# Side-chain replacements in a minibinder against NinB protein

Target, NinB protein: MSKKVLTVTNVQYLMPQVGKAIRDILKQGKNVVVEFKEHKAKRSLAQNRLLWVWNQEIANHFREHFGQENSSEDVHEVFVRKKFGVKVIQAGNEEPIIVRKRTRKLNTKEFCEYLNWMEQYCAEYLELMLPQPDDLYHLAMYGEANNVAH

Starting binder: NPFLRELRAVEREVRALVAEYPRMNAQEQRILRRVRRNSALLRRLIARGERMTDPGERAAWAQRLELGTRLLRRVYRRLRRVIEERVARGGPR

The predicted pose of the binder on its target:
């Protein structure tokens, strides 16, 4: 089954083609399932995958060297807060409101900078060199614009 | 290549350290494994540079290589220091 990436500029051209493909299947007496979701660039997906590989590596490091039982999600929370902090909003006479920063809003450049920071922090403060899986690391940090020798 | 030269130097020093102090305790063995792991990752990072053609990628690679090389030497020195201090206190060689 093929996928189509629809954009504001191509939707008027592509939707008739999608409709024809669906009708052709129905004419064969077959039912059709249509799925759609927000398209995310390959680089953005690779960055997220690399992030979670690294979160798990750090969690394993804490277990092995500090005896800490942390999940990769716990590591994520700690590192996000360490890099971006929390926002404190003073609401007049009320208790301050703590607003957490959101990492899922990072564009690909900001995400790359976060990953670079994680790498440096682990090396400097945890004596941990994070792994760089060849295809995944390259796609996450530099994108897929060309065919890289692998 | 100065980074490959340093990597090889640390590898030689690690082999010598292991031969000189065969009775490392559990903590020292954990540090040694970290040295070896970081050495292997650094070796792969050096090899990946042979495939890089983009100037920005190579600049970032060089920065990581410099960081990894300094880290490797630092962790090795800590391992040697920890061992030597324990032995100086009467621990087994």
């Amino acid at each position: 089954m093929s996928k189509k990436v629809l954009t504001v500029t191509n939707v008027q051209y592509l939707m008739p083609q999608v409709g024809k493909a669906i009708r052709d299947i129905l004419k064969q007496g077959k039912n059709v399932v249509v799925e759609f979701k927000e398209h995310k660039a390959k680089r953005s997906l690779a960055q997220n995958r690399l992030l979670w590989v690294w979160n798990q590596e750090i969690a394993n490091h804490f277990r092995e060297h500090f005896g800490q039982e942390n999940s990769s999600e716990d590591v994520h929370e700690v590192f996000v807060r360490k890099k971006f902090g929390v926002k404190v909003i003073q609401a007049g006479n009320e208790e301050p409101i703590i607003v957490r920063k959101r990492t899922r809003k990072l564009n690909t450049k900001e995400f790359c900078e976060y990953l670079n920071w994680m790498e440096q922090y682990c090396a400097e403060y945890l004596e941990l060199m994070l792994p760089q899986p060849d295809d995944l690391y390259h796609l996450a940090m530099y994108g897929e614009a060309n065919n890289v020798a692998h | 290549n100065p980074f490959l030269r340093e990597l090889r130097a640390v590898e030689r020093e690690v082999r010598a350290l292991v031969a000189e102090y065969p009775r490392m305790n559990a903590q020292e063995q954990r540090i040694l494994r970290r040295v070896r792991r970081n050495s292997a990752l650094l070796r792969r990072l050096i090899a990946r540079g042979e495939r890089m053609t983009d100037p920005g990628e190579r600049a970032a690679w060089a920065q990581r290589l410099e960081l990894g090389t300094r880290l490797l030497r630092r962790v090795y020195r800590r391992l040697r220091r920890v061992i030597e201090e324990r032995v100086a206190r009467g621990g087994p060689r």

All structures and binding effects described here are predicted by computation, not measured.

## R34V + R37E + E57K

In the starting binder, the first reference, Arg34 contacts target His61, His65 and Glu127. Binder Arg37 engages target Glu57 and the Met129 backbone, while binder Glu57 meets target His138 and Tyr142. What do these replacements do?

Result: The variant underperforms in silico and has no reliable pose. Repulsion between the new Glu37 and target Glu57 may contribute.

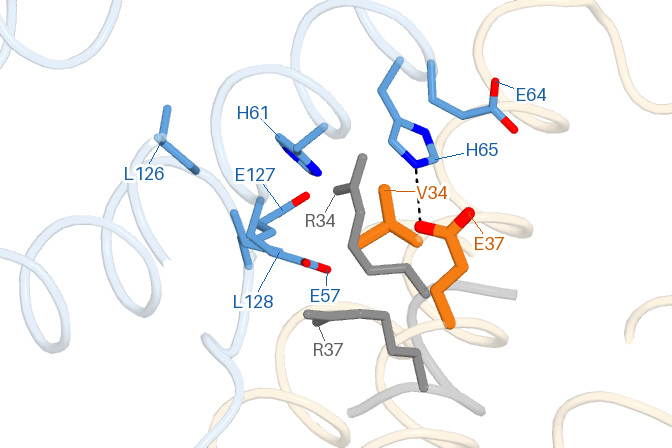
R34V + R37E near target Glu57, His65 and Glu127, with old side chains gray, new ones orange and target residues blue. Only one of the repeated predictions is pictured each time, with dashes for its possible hydrogen bonds; the text goes by what most predictions agree on, which may be fewer bonds.

## A60Y + L71K

Binder Ala60 grazes target Tyr142, and binder Leu71 rests against target Ala123 and Glu127. How do tyrosine and lysine compare?

Result: The predicted effect is negative, and the binder's placement is uncertain. Lysine may bury a charge where leucine supplies nonpolar packing, though neither replacement is tested alone.

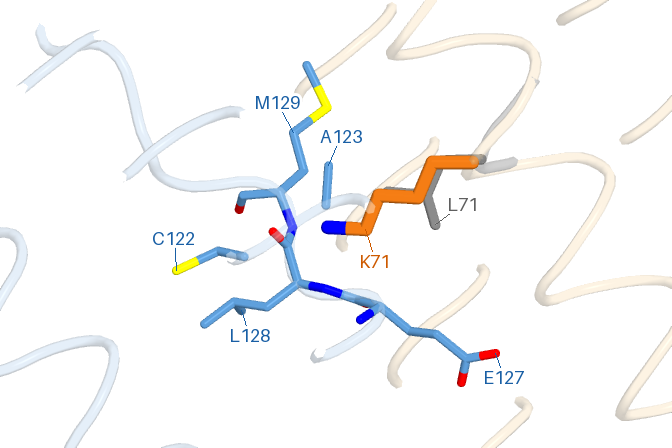
L71K overlaid on the reference pose, beside target Ala123 and Glu127.

## L45A

Binder Leu45 lies against target Met129. What happens when it is shortened?

Result: Predicted binding is essentially unchanged, and the reference stays. Ala45 only brushes target Met129 and Gln132, while binder Trp61 gains contact with Gln132, among other shifts. Leucine's bulk appears dispensable.

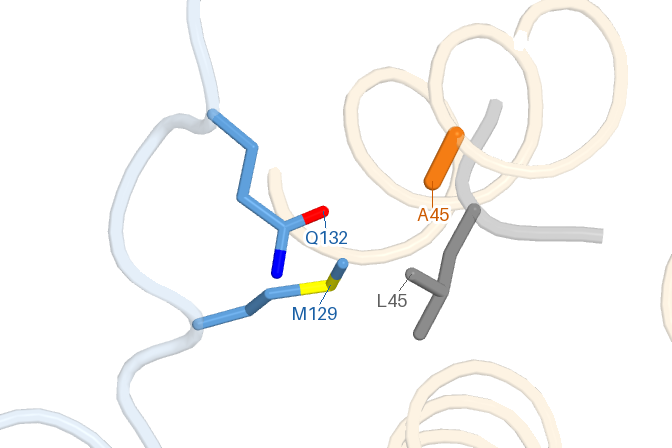
L45A beside target Met129 and Gln132.

## L67S + L71R

Binder Leu67 covers target Gln120 and Ala123, and binder Leu71 covers Ala123 and Glu127. How do polar side chains fare here?

Result: The pair is predicted to impair binding, with no dependable pose. The leucines probably shield target Ala123 and its neighbors' carbon chains from water, a role that suits serine and arginine poorly.

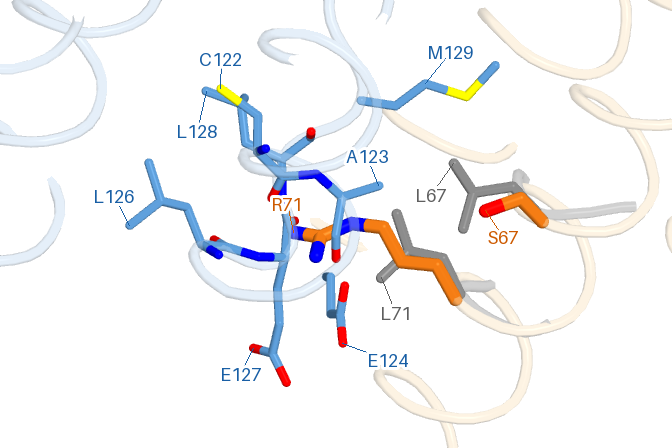
L67S + L71R overlaid on the reference pose, near target Ala123, Glu124 and Glu127.

## L45A + R64K

Binder Leu45 touches target Met129, and binder Arg64 forms a salt bridge with target Glu119. What follows from combining alanine and lysine?

Result: This variant outperforms the reference in silico and replaces it. Lys64 keeps the salt bridge and adds hydrogen bonds to target Asn116 and Tyr137. Binder Trp61 gains packing against target Gln132, Tyr137 and Tyr142, although binder Glu57 loses its hydrogen bond to target His138. Since L45A alone is neutral, lysine's fit probably supplies the gain, perhaps helped by the alanine.

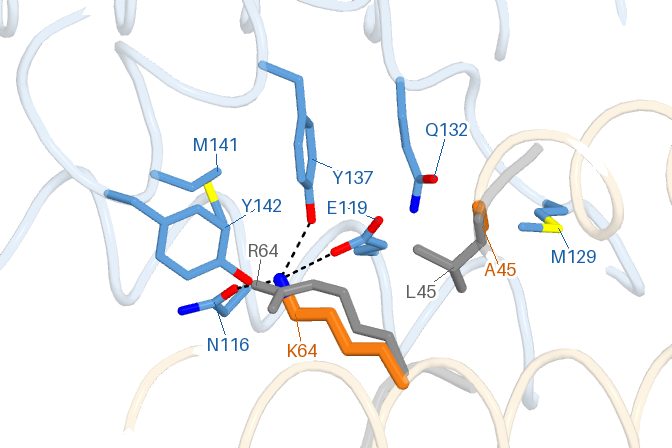
L45A + R64K with target Asn116, Glu119, Met129 and Tyr137.

## A45I + R48A + L71R

Binder Ala45 skims target Met129 and Gln132, binder Arg48 engages target Gln132 and Asp134, and binder Leu71 contacts target Ala123, Glu127 and Met129. How does this combination fare?

Result: The predicted effect is strongly negative, and no trustworthy pose emerges. Losing Arg48's salt bridge and placing a charge at position 71 are both plausible causes.

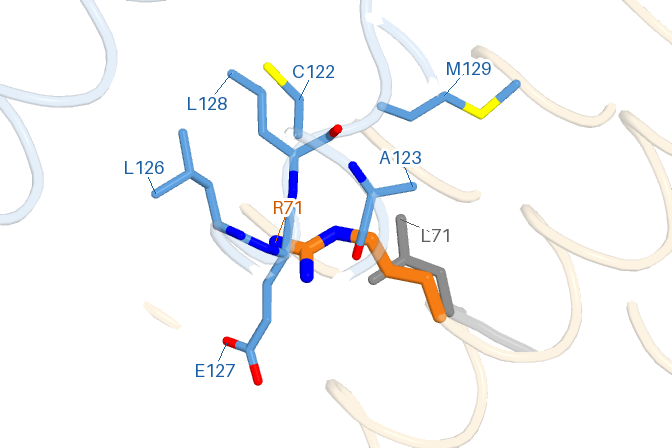
L71R overlaid on the reference pose, near target Ala123, Glu127 and Met129.

## V75K

Binder Val75 sits against target Glu127. What does lysine do beside this acidic residue?

Result: It is predicted to impair binding severely, leaving the pose unresolved. A nearby opposite charge does not guarantee a useful salt bridge. Lysine may sacrifice valine's compact packing and crowd binder Arg78, already paired with Glu127.

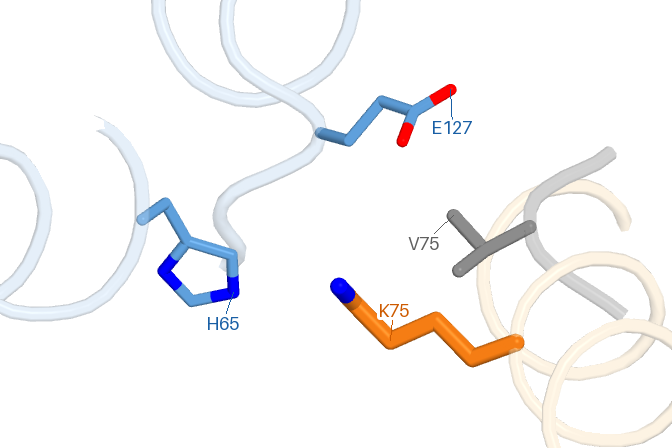
V75K with target His65 and Glu127.

## R37H + R48L

Binder Arg37 and Arg48 form salt bridges with target Glu57 and Asp134, respectively, and hydrogen-bond to the target backbone. What happens with histidine and leucine?

Result: The variant underperforms in silico. His37 keeps the bond to the target Met129 backbone and Leu48 leans on target His138, but both salt bridges disappear, which likely explains the decline.

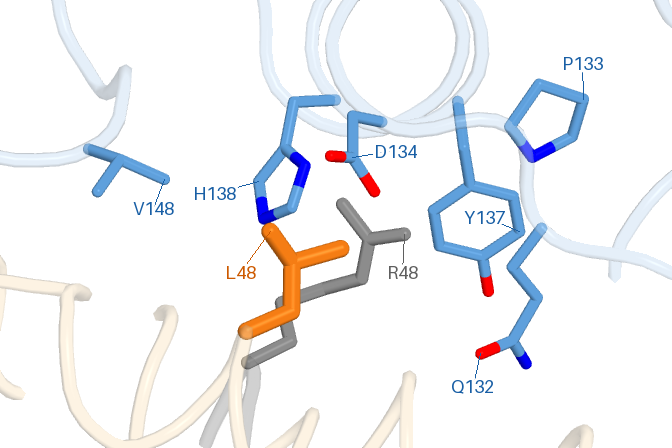
R48L near target Gln132, Asp134 and His138.

## R34L

Binder Arg34 hydrogen-bonds to target His65 and forms a salt bridge with target Glu127. How does leucine compare?

Result: The predicted effect is strongly positive, making this the reference. Leu34 nestles against target His61, His65 and Glu127. Nonpolar contact with the histidine rings seems worth more here than arginine's polar bonds, which must compete with water.

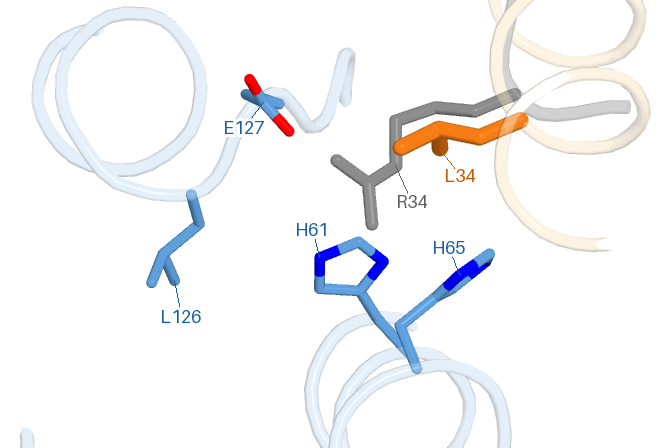
R34L with target His61, His65 and Glu127.

## E57I + W61H + I83T

Binder Glu57 hydrogen-bonds to target His138 in this reference, binder Trp61 touches target Gln132 and Tyr137, and binder Ile83 has no persistent target contact. What does replacing them do?

Result: The combination is predicted to improve binding and is carried forward. Ile57 rests on target His138 and Tyr142, binder His61 hydrogen-bonds to Tyr142, and binder Met52 also reaches that ring. Thr83 stays uninvolved. Better coverage of this aromatic patch may explain the gain, but no single replacement can be credited.

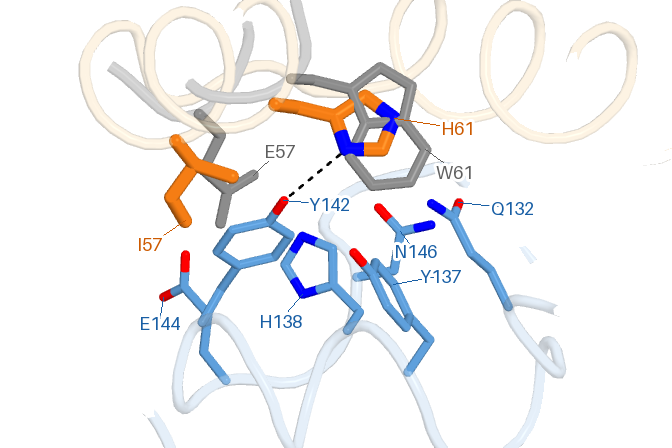
E57I + W61H near target Tyr137, His138 and Tyr142.

## D54K

Binder Asp54 occupies a loop and makes no lasting target contact. Does reversing its charge matter?

Result: The predicted effect is neutral, so Asp54 stays. Lys54 forms a salt bridge with target Glu144, but it may be too exposed to water to contribute much.

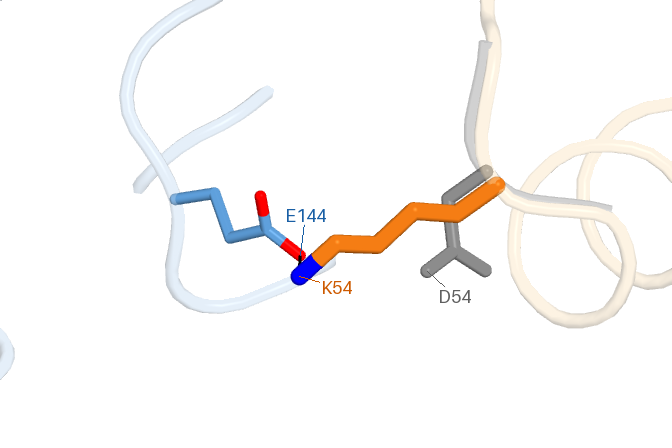
D54K beside target Glu144.

## L34H + N38Y + L41W

Binder Leu34 contacts target His61 and His65. Binder Asn38 hydrogen-bonds to the target backbone at Glu127 and Met129, and binder Leu41 covers Met129 and Pro131. How do aromatic rings fare here?

Result: The variant underperforms badly in silico. His34 hydrogen-bonds to target His65 but leaves target His61, Tyr38 loses the Met129 backbone bond, and Trp41 bonds to the backbone of target Leu130. Binder Arg37 abandons its partners for target Glu64, which binder Arg33 releases. The added bulk may disrupt this helix's polar network.

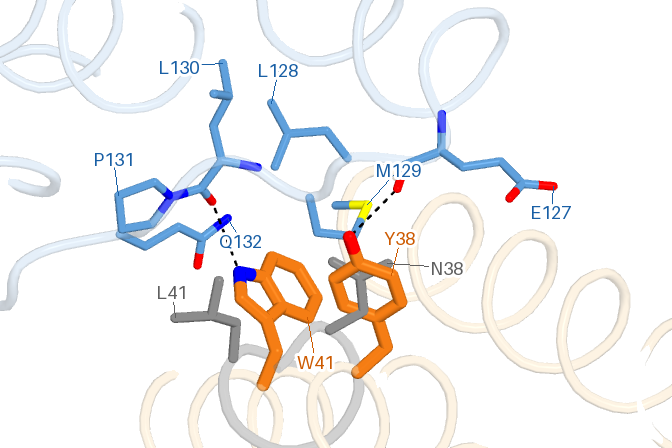
N38Y + L41W along target Glu127, Met129, Leu130 and Pro131.

## L42I

Binder Leu42 presses against target Met129. Does moving its branch point matter?

Result: The variant roughly matches the reference in silico and is not kept. Ile42 also contacts Met129, suggesting that either nonpolar shape serves.

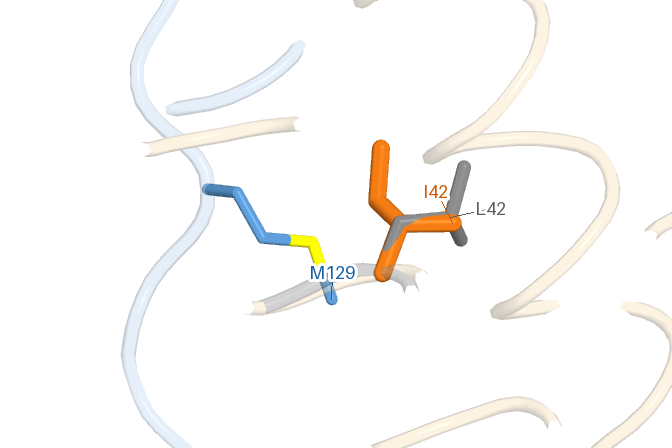
L42I beside target Met129.

## R33N + A60Y + K64M

Binder Arg33 pairs with target Glu64, binder Ala60 lightly meets target Tyr142, and binder Lys64 bonds to target Asn116, Glu119 and Tyr137. What is the combined effect?

Result: These replacements are predicted to impair binding greatly. Asn33 has no stable partner, Tyr60 hydrogen-bonds to target Asn116, and Met64 lies against target Glu119 and Gln120. The lost salt bridges probably matter, as may the lost bond between binder His61 and target Tyr142.

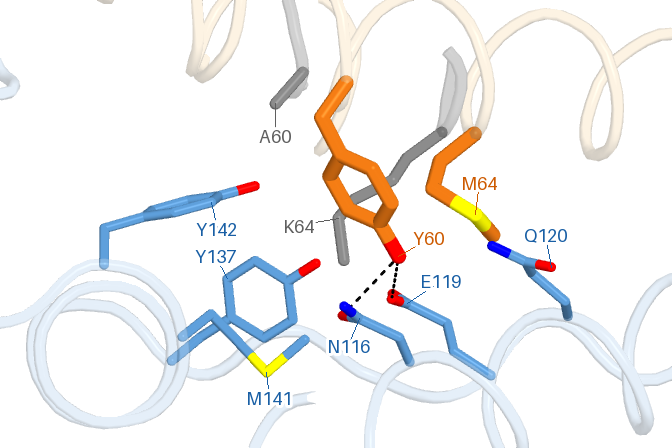
A60Y + K64M near target Asn116, Glu119 and Gln120.

## R37L + L42S + R51M

Binder Arg37 bonds to target Glu57 and the Met129 backbone, binder Leu42 touches Met129, and binder Arg51 just reaches target Asn147. How does this set compare?

Result: The predicted effect is strongly negative, and the binder cannot be placed reliably. Removing Arg37's polar bonds and Leu42's packing is a plausible cause.

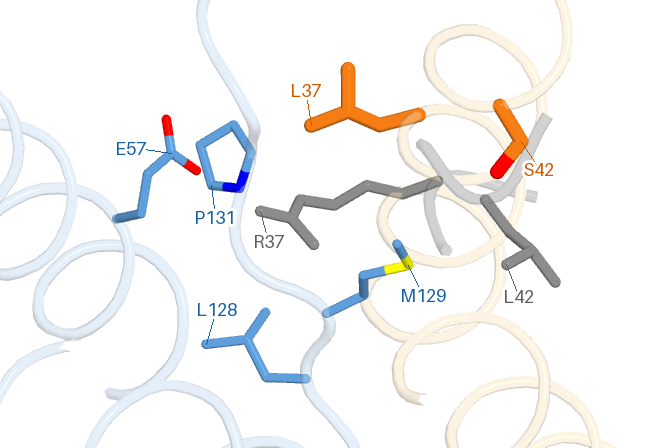
R37L + L42S overlaid on the reference pose, near target Glu57 and Met129.

## R34L + L45A + E57I + W61H + R64K + I83T

The best design carries these replacements, has a confidently modelled interface and far outperforms the start in silico.

Its sequence: NPFLRELRAVEREVRALVAEYPRMNAQEQRILRLVRRNSALLRRAIARGERMTDPGIRAAHAQKLELGTRLLRRVYRRLRRVTEERVARGGPR

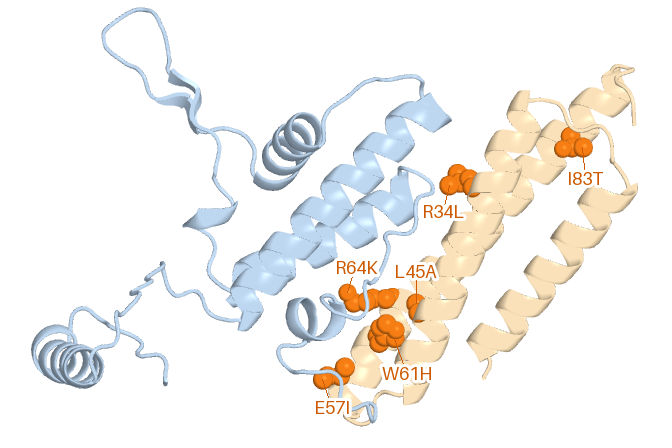
The final complex, with the target pale blue, the binder pale orange and side chains that differ from the start as orange spheres.

Against NinB, the predictions favor nonpolar binder residues at several patches. The clearest are Leu34 against target His61 and His65, and Val75 against target Glu127. Combined replacements also support binder Leu67 and Leu71 around target Ala123, binder Leu41 and leucine or isoleucine at 42 over target Met129, and binder Ile57 with hydrogen-bonding His61 near target Tyr142.

The favored polar residues have specific partners. Binder Lys64 joins target Asn116, Glu119 and Tyr137, and compact binder Asn38 bonds to the target backbone. Binder Arg33, Arg37 and Arg48 pair with target Glu64, Glu57 and Asp134, respectively, though none is tested alone.

The predictions disfavor lysine at binder position 75 and, less certainly, positive charge at 71, large rings at 38 and 41, and loss of those salt bridges.